The target, the bacterial plasmid stabilization system protein ParE: MPVAQKDMLEIVRYISKTLNNSDAADRLATELIVAAESVLPFPYASPVYTSVRPLKHEYRKQFVQNYIMFYWVDEKKKRVTIARVVYAKSDYKQLLE

The starting binder, a nanobody (VHH): EVQLVESGGGLVQPGGSLRLSCAASGFTFSTYAMAWYRQAPGKGRELVAFITRYGVTVYADSVKGRFTISRDNAKNTLYLQMNSLRPEDTAVYYCAAADRSSSRYAEFKHWGQGTLVTVSS

Predicted complex (target, then binder):
């Protein structure tokens, strides 16, 4: 399972099961899918994530509620890669490669 | 076999309207984000409109307020309603489907053959 998909599933399950709020979980799941799809037509619209630590890719970030979707553009293959989805207040810097 | 077949193009006067259709087959239409692109003579292909699987839309600035993208998942059909047409809208219009077979990345993998729209007096 791709890491970003695992990230999304864990977030949605936490809200649904642990917080017992399936309506909020469903809304977030829909918004995450919409955000992932909506970066494709304008992949350079979101701001570049600036990191002190060197990273393998030029990541861009987009907020979805209290979460950040990190992605990068593979210009050679004309693809967008969704790398991670993380809670905005977490220590996510170490999760990026 | 994936097929995207556009129809509805033609000759129209400035200020007129056209409705384009794209009939899709060979894949689960309701799980794909879809787009209309256009290519004018001597120019590159450019985005016109985009619609997610859940119906959220994105438009190029040049067509906002004049064009409406929509989808009918029951009929496996994508539409583009074009109003207030201008000569600069003259182009071949292409239907495209984003490949979401991998949740890690997306690309526009499937394209139709195009339908010509000519806006001229």
């Amino acid at each position: 399972m791709p890491v970003a998909q695992k990230d999304m599933l864990e977030i949605v399950r936490y809200i649904s099961k642990t917080l017992n709020n399936s309506d909020a979980a469903d809304r977030l799941a829909t918004e995450l899918i919409v955000a992932a799809e909506s970066v494709l037509p304008f992949p350079y619209a979101s701001p570049v994530y600036t990191s002190v630590r060197p990273l393998k890719h030029e990541y861009r970030k987009q907020f979805v509620q209290n979460y950040i979707m990190f992605y990068w553009v593979d210009e050679k293959k004309k693809r967008v890669t969704i790398a991670r989805v993380v809670y905005a207040k977490s220590d996510y810097k170490q999760l990026l490669e | 076999e994936v097929q995207l077949v556009e129809s509805g193009g033609g000759l129209v006067q400035p200020g007129g309207s056209l409705r384009l259709s794209c009939a899709a087959s060979g894949f689960t239409f309701s799980t794909y984000a879809m787009a209309w692109y256009r290519q004018a003579p001597g120019k590159g292909r450019e985005l016109v409109a985009f619609i997610t699987r859940y119906g959220v839309t994105v438009y190029a600035d040049s067509v906002k307020g004049r064009f409406t993208i929509s989808r009918d998942n029951a009929k496996n059909t994508l539409y583009l309603q074009m109003n207030s047409l201008r000569p600069e809208d003259t182009a071949v219009y292409y239907c495209a489907a984003a490949d979401r077979s991998s949740s890690r990345y997306a690309e526009f993998k499937h394209w139709g053959q195009g339908t010509l729209v000519t806006v001229s007096s």

The site on ParE combines a helical face, running from T30 to L40, with the edge of a strand around R79 to I82. Target residues P41 and F42 follow the helix, and P2 and Q5 lie near the N-terminus. Numbering is sequential along each chain and follows no antibody scheme.

In the starting complex, the nanobody's CDR2 lies against the helix, where its R53 forms a salt bridge with target E37. CDR3 runs along the strand, with backbone hydrogen bonds from binder R104 and A106 to target I82 and V80. All structures and binding outcomes described here are computed predictions, not measurements. Each variant is built on, and compared with, the best design so far, called the parent sequence.

## Variant 1: A33->K/S103->R

With A33->K/S103->R, the nanobody is predicted to bind much more weakly than the starting sequence, which remains the parent. Binder A33 in CDR1 rests against target E37, and S103 in CDR3 against target Q5. A lysine might seem a good partner for the glutamate, but both mutations put long, charged side chains where small ones sat. Crowding is plausible, although the variant cannot be placed reliably enough to show it.

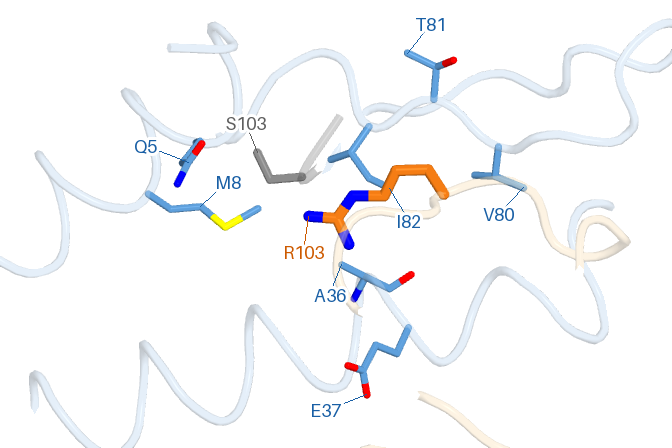
S103->R laid onto the parent's pose near target Q5, M8 and I82, with the old side chain in gray, the new one in orange and target residues in blue. These views use one predicted model apiece and draw its polar contacts as dashes; the text goes by what most predictions agree on, which may be fewer bonds.

## Variant 2: R104->K

The single mutation R104->K is predicted to tighten binding, and this variant becomes the parent sequence. Like the arginine, the CDR3 lysine lies against target P2 and T81 and keeps the backbone hydrogen bond with I82. Main-chain pairing can readily survive an exchange between two long, positive side chains, but the unchanged contacts do not explain the gain.

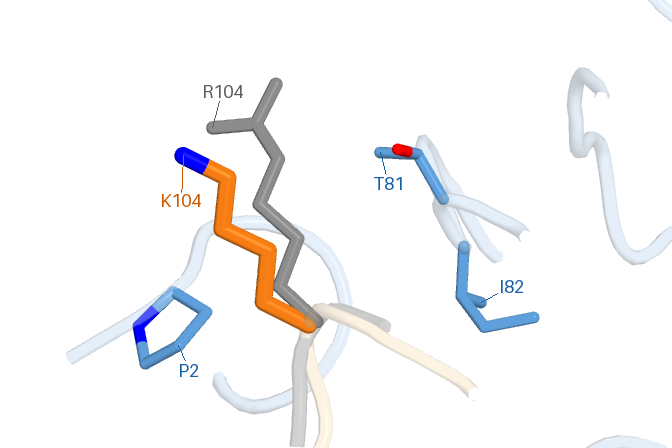
R104->K beside target P2, T81 and I82.

## Variant 3: A33->E/R53->H

A33->E/R53->H is predicted to bind far more weakly and is dropped. In the parent, both binder residues meet target E37, and R53 also touches target I33. Histidine is shorter than arginine and mostly neutral, a poor substitute in a salt bridge, while the new glutamate would set one negative charge beside another. The variant has no dependable pose, so this electrostatic reading is an inference.

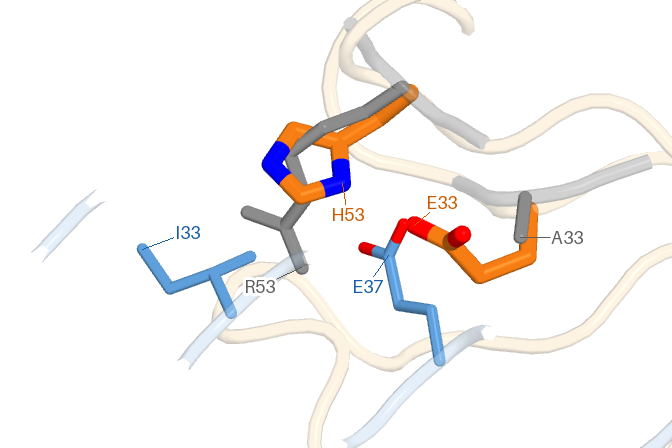
R53->H and A33->E superimposed on the parent's pose, with target I33 and E37.

## Variant 4: R53->W/R100->Y/Y105->W

Much weaker binding is predicted for R53->W/R100->Y/Y105->W, so the parent stands. There, binder R53 pairs with target E37, R100 in CDR3 grazes target A36 and E37, and Y105 lies over target R79 and T81, hydrogen bonding to R79. The mutations remove two positive charges and introduce bulky, rigid rings. No clear binding mode emerges, and the loss cannot be assigned to any one change.

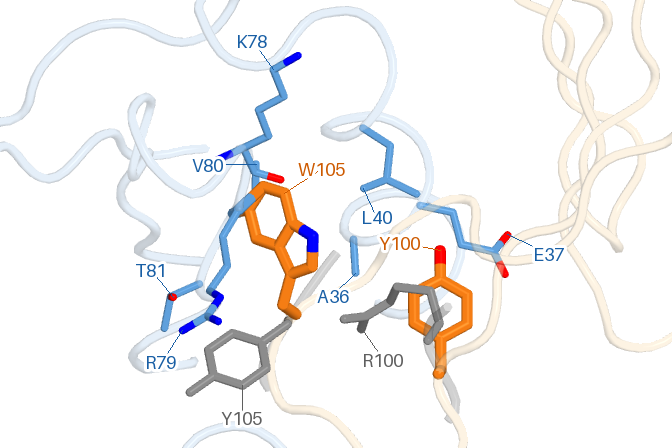
Y105->W and R100->Y near target A36, E37, R79 and T81.

## Variant 5: S103->L

On its own, S103->L is predicted to make the nanobody bind much more weakly, and the parent is kept. The serine touches target Q5, whereas leucine brings a larger, branched, nonpolar side chain that needs more room. The modelled complex is too uncertain to show where that side chain goes.

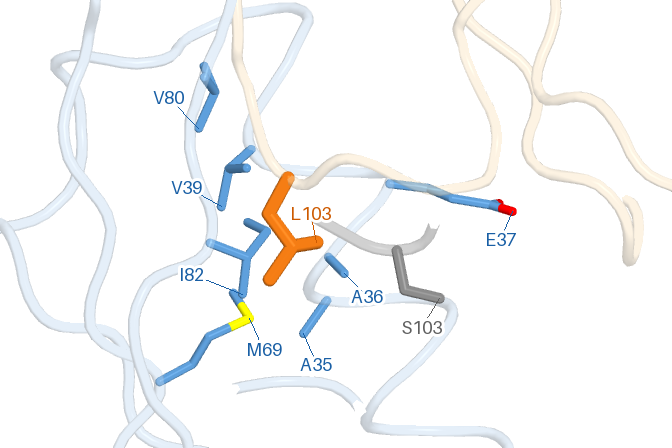
S103->L laid onto the parent's pose, with target A36, V39, V80 and I82.

## Variant 6: R100->V

The R100->V variant is predicted to bind far more weakly and is set aside. Binder R100 only brushes target A36 and E37, so its direct contacts hardly account for so large a loss. Valine removes a charge and branches close to the backbone, which could alter how CDR3 sits, but there is no trustworthy pose to confirm this.

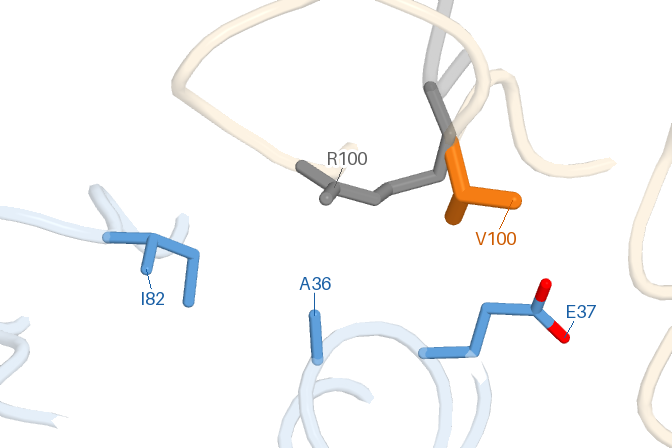
R100->V next to target A36, E37 and I82.

## Variant 7: R100->V/S103->L

Combined as R100->V/S103->L, the two mutations give a nanobody predicted to bind much more tightly, and it becomes the parent sequence. Binder V100 settles against target I33, A36 and E37. Where serine reached only Q5, L103 meets target A4, Q5, M8, I33 and I82, a largely nonpolar patch. In CDR2, T52 loses its contact with target E37, while R53 gives up its backbone hydrogen bond to E37 and shifts from target I33 to V34.

Each mutation alone is strongly unfavorable on the same parent, so the benefit belongs to the pair. Perhaps leucine can reach the patch only once the long arginine is gone, while valine covers too little of it alone to repay the arginine's loss.

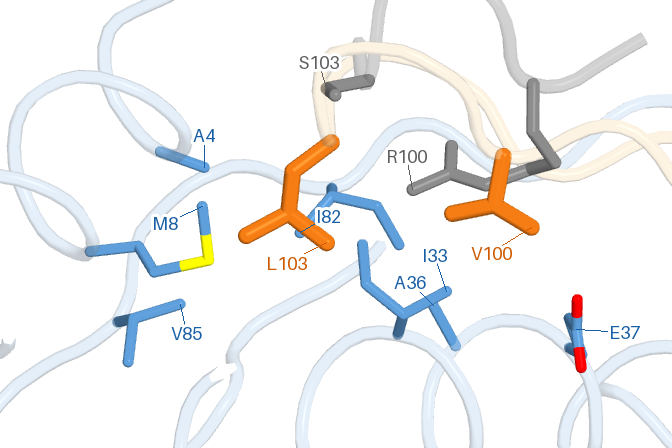
S103->L and R100->V among target A4, M8, I33, A36 and I82.

## Variant 8: Y32->N/S102->G/E107->Q

Y32->N/S102->G/E107->Q is predicted to bind more tightly, and all three mutations are carried forward. Local contacts change little. Binder N32 gains a faint touch on target E37, G102 stays at the fringe of target P2 and Q5, and Q107 lies against target R79 as the glutamate did.

Elsewhere, binder A33 gains a backbone hydrogen bond to target E37, while R53 loses its salt bridge and Y54 its contact with target T30. A better seat for E37 against CDR1 may underlie the gain, but no single mutation can be credited.

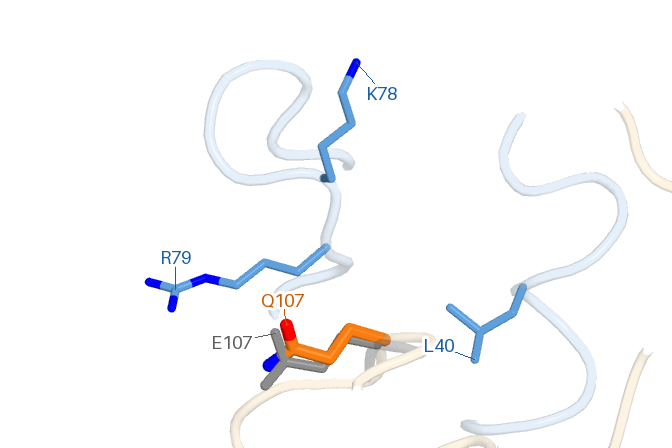
E107->Q alongside target L40, K78 and R79.

## Variant 9: Y59->N/L103->K/F108->V

Predicted binding is far weaker with Y59->N/L103->K/F108->V, and the parent is unchanged. Binder Y59 only skims target F42, but L103 fills the nonpolar patch and F108 covers target L40. Burying a lysine's charge would be costly, and valine offers less surface than phenylalanine. Either could explain why the variant finds no well-defined position on ParE.

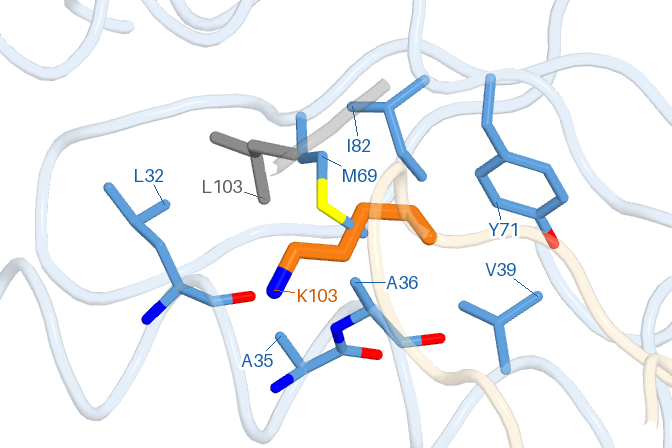
L103->K superimposed on the parent's pose, with target L32, A36, V39 and I82.

## Variant 10: F50->Y/Y54->F/A106->Y

The variant F50->Y/Y54->F/A106->Y is predicted to bind much more weakly and is not kept. It nevertheless gains contacts. Binder Y50 hydrogen bonds to the backbone of target E37, though it leaves S38, and F54 sits more fully on target T30, I33 and V34. Binder Y106 retains the alanine's contacts and adds target E37 and I82.

Meanwhile, binder A33 loses both its contact and its hydrogen bond with E37, which now meets binder T52 and R53. The added bulk may displace that glutamate from a better arrangement.

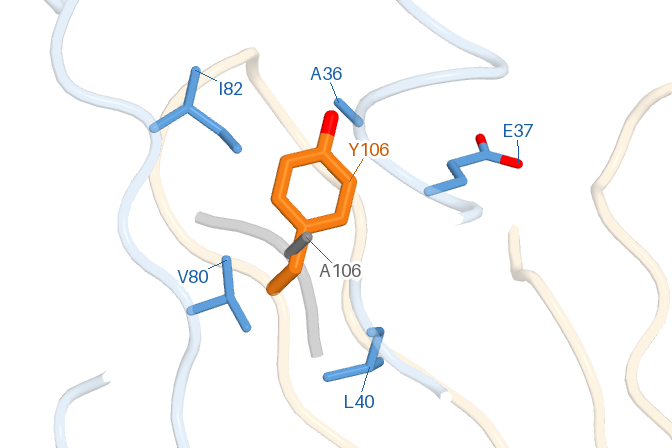
A106->Y among target A36, E37, L40, V80 and I82.

## Variant 11: A33->K/R53->M

A33->K/R53->M greatly weakens predicted binding, leaving the parent in place. In that parent, binder R53 leans on target V34, a role methionine could plausibly fill, while the backbone of A33 hydrogen bonds to target E37. A lysine may obstruct so close an approach. However, the complex is poorly defined, and this mutation is again accompanied by another.

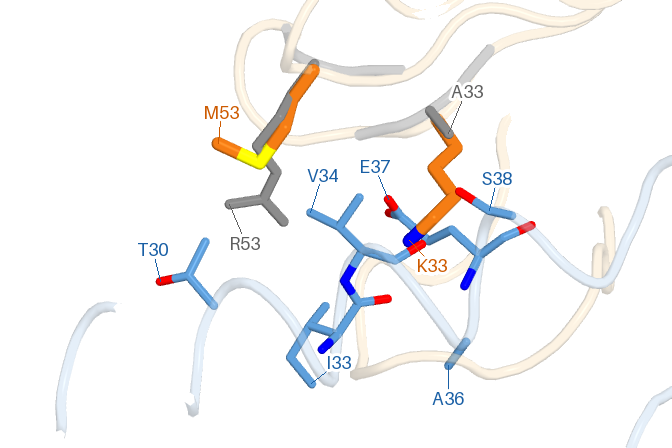
R53->M and A33->K laid onto the parent's pose near target I33, V34 and E37.

## Variant 12: F50->N/G102->D/Q107->D

With F50->N/G102->D/Q107->D, the binder is predicted to bind far more weakly, and the mutations are discarded. Asparagine removes the ring that binder F50 lays against target S38 and P41. The aspartates add negative charge near target P2, Q5 and R79. Any attraction to R79 appears insufficient to offset the other changes, although no reliable pose is available to check.

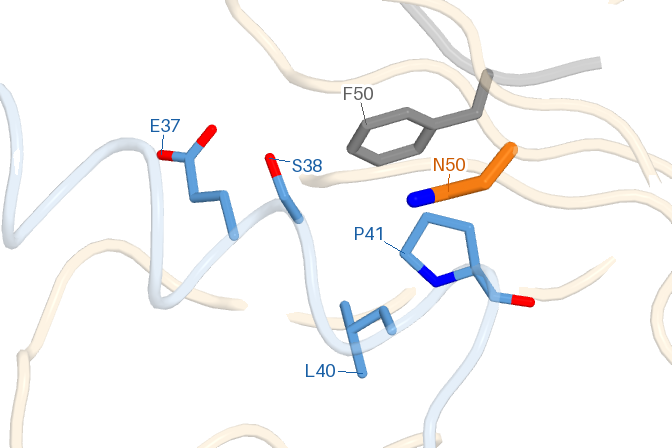
F50->N beside target E37, S38, L40 and P41.

## Variant 13: R53->I/G102->W/L103->Y

R53->I/G102->W/L103->Y is predicted to bind much more weakly than the parent, which is retained. Binder W102 spreads over target Q5, M8 and I33, and I53 engages target E37 in place of V34. Binder Y103 keeps most of the leucine's partners but misses target I82. The binder also loses the A33 hydrogen bond and the contacts of V100 with target I33 and F50 with target S38. The two large rings may cover the patch at the expense of a close fit.

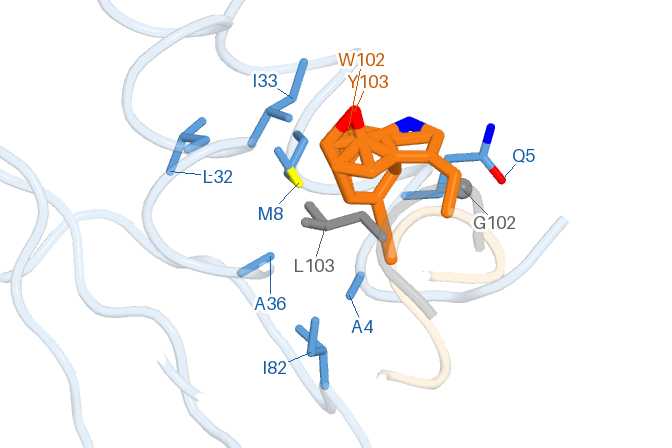
L103->Y and G102->W with target A4, Q5, M8, I33 and I82.

## Variant 14: T31->Y/G102->A

Predicted binding is essentially unchanged by T31->Y/G102->A, so the parent stays. Binder Y31 makes only glancing contact with target E37, as threonine did, and A102 rests on target P2, which glycine merely grazed. Both positions seem peripheral enough to accommodate these particular side chains.

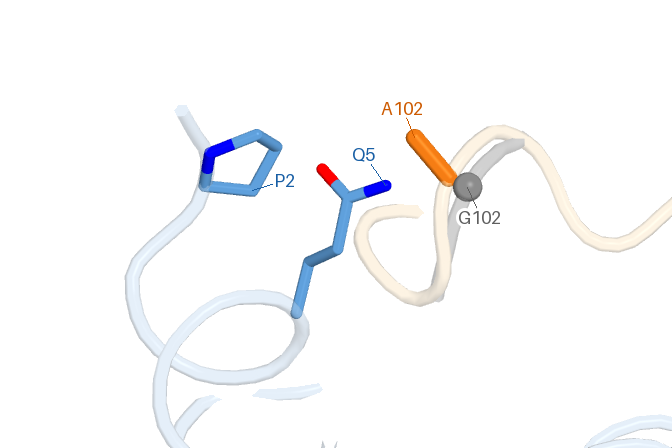
G102->A near target P2 and Q5.

## Variant 15: F50->G/G102->S/A106->L

F50->G/G102->S/A106->L is predicted to bind far more weakly, in a different pose, and is dropped. Without its ring, binder position 50 leaves target S38 and P41 and scarcely reaches F42, while S102 has no steady partner. Binder L106 touches target L40 and K78 but lacks the alanine's contact with A36 and its backbone bond to V80. Losing support on both helix and strand may be what lets the nanobody move.

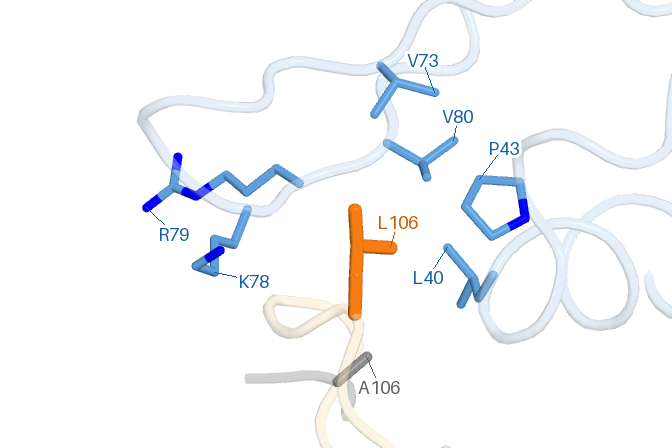
A106->L with the parent laid onto the variant's pose, near target L40, K78 and V80.

## Variant 16: G102->I/L103->I/Y105->I

Three isoleucines, G102->I/L103->I/Y105->I, give much weaker predicted binding and are not adopted. The contacts suggest that CDR3 slips by one residue. Binder I103 takes over the backbone bond to target I82, I105 takes the one to V80, and I102 meets target Q5 and M8. Strand pairing survives, but position 103 leaves much of the nonpolar patch and position 105 leaves target R79 and T81. The hydrogen bond from binder A33 is also lost.

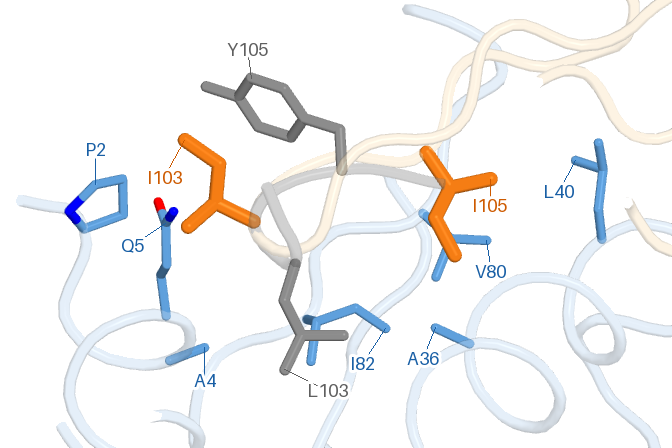
L103->I and Y105->I with target P2, A4, A36, L40, V80 and I82.

## Variant 17: Y59->I/G102->Y/F108->Q

The nanobody carrying Y59->I/G102->Y/F108->Q is predicted to bind far more weakly, and the parent remains. Binder Y59 and G102 have only marginal contacts, whereas F108 lies against target L40, for which polar glutamine is a poorer match. A tyrosine at 102 might also disturb the loop. With no settled pose, these possibilities cannot be separated.

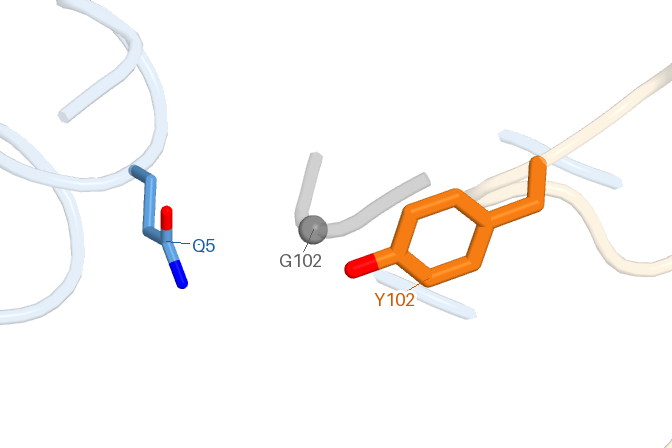
G102->Y superimposed on the parent's pose beside target Q5.

## Variant 18: G102->F/F108->G

Much weaker binding is predicted for G102->F/F108->G, which is set aside. Glycine at binder position 108 leaves no side chain to cover target L40, and a new ring at 102, near target P2 and Q5, does not compensate. The variant's placement is uncertain. Every replacement of F108 accompanies a large loss, which suggests that its ring matters, though none is tested alone.

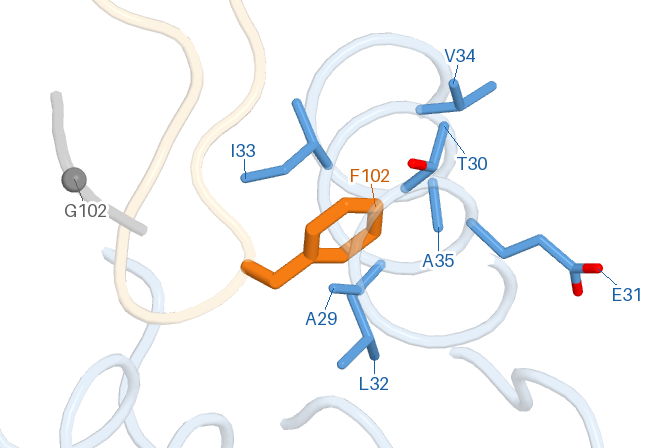
G102->F laid onto the parent's pose, with target residues A29 to A35.

## Variant 19: V58->E/Y105->W

V58->E/Y105->W is predicted to bind more weakly, so the parent is kept. Binder W105 still lies over target R79 and T81 but lacks the tyrosine's hydrogen bond to R79. Binder E58 still meets target F42, now placing a charge beside a nonpolar ring. Either change could contribute, and the return of the salt bridge between binder R53 and target E37 does not make up the difference.

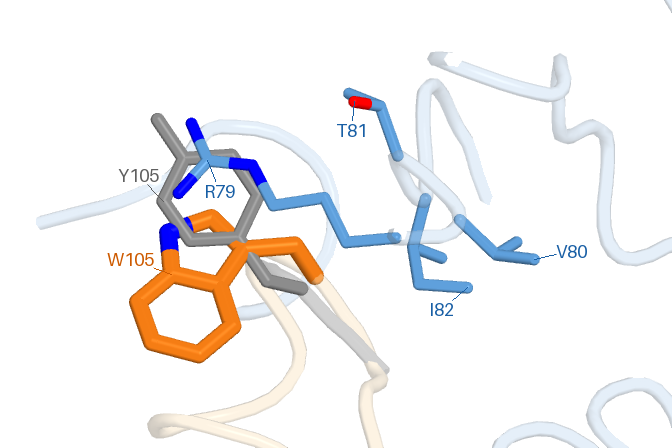
Y105->W along target R79, V80, T81 and I82.

## The resulting design

The best design is variant 8, which carries Y32->N/R100->V/S102->G/S103->L/R104->K/E107->Q. It has a confidently modelled interface and is predicted to bind much more tightly than the starting nanobody.

Its sequence: EVQLVESGGGLVQPGGSLRLSCAASGFTFSTNAMAWYRQAPGKGRELVAFITRYGVTVYADSVKGRFTISRDNAKNTLYLQMNSLRPEDTAVYYCAAADVSGLKYAQFKHWGQGTLVTVSS

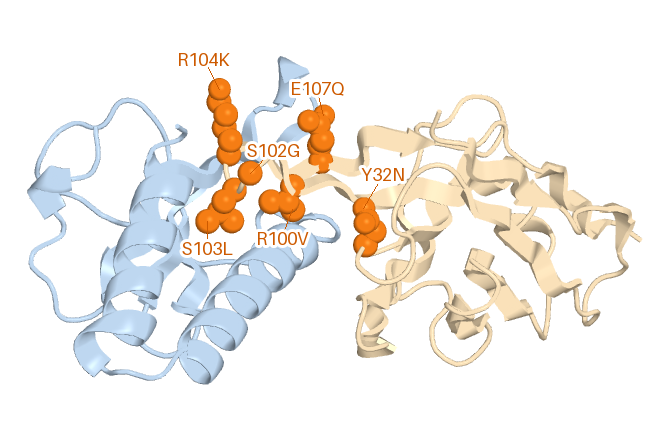
The final complex, with ParE in pale blue, the nanobody in pale orange and the side chains that differ from the start as orange spheres.

## What ParE asks of a binder

The predictions favor a CDR3 that pairs with the target strand while filling the nonpolar patch beside it. Binder K104 and a small A106 supply the backbone bonds to target I82 and V80. Aliphatic V100 and L103, which help only as a pair, cover target A4, M8, I33, A36 and I82. Binder Y105 offers both a ring and a hydrogen bond to target R79.

Along the helix, the favored arrangement has a small binder A33 whose backbone meets target E37, and the R53 salt bridge appears dispensable. Aromatic F50 and F108, with aliphatic L47 and V58, cover target S38, L40, P41 and F42.

Although most of the evidence comes from combined mutations, the predictions argue against charge at binder positions 33 and 103, bulk at 102 and 106, and removal of the rings at 50 and 108. They favor side chains that fit the existing pose over larger ones that add contacts while disturbing it.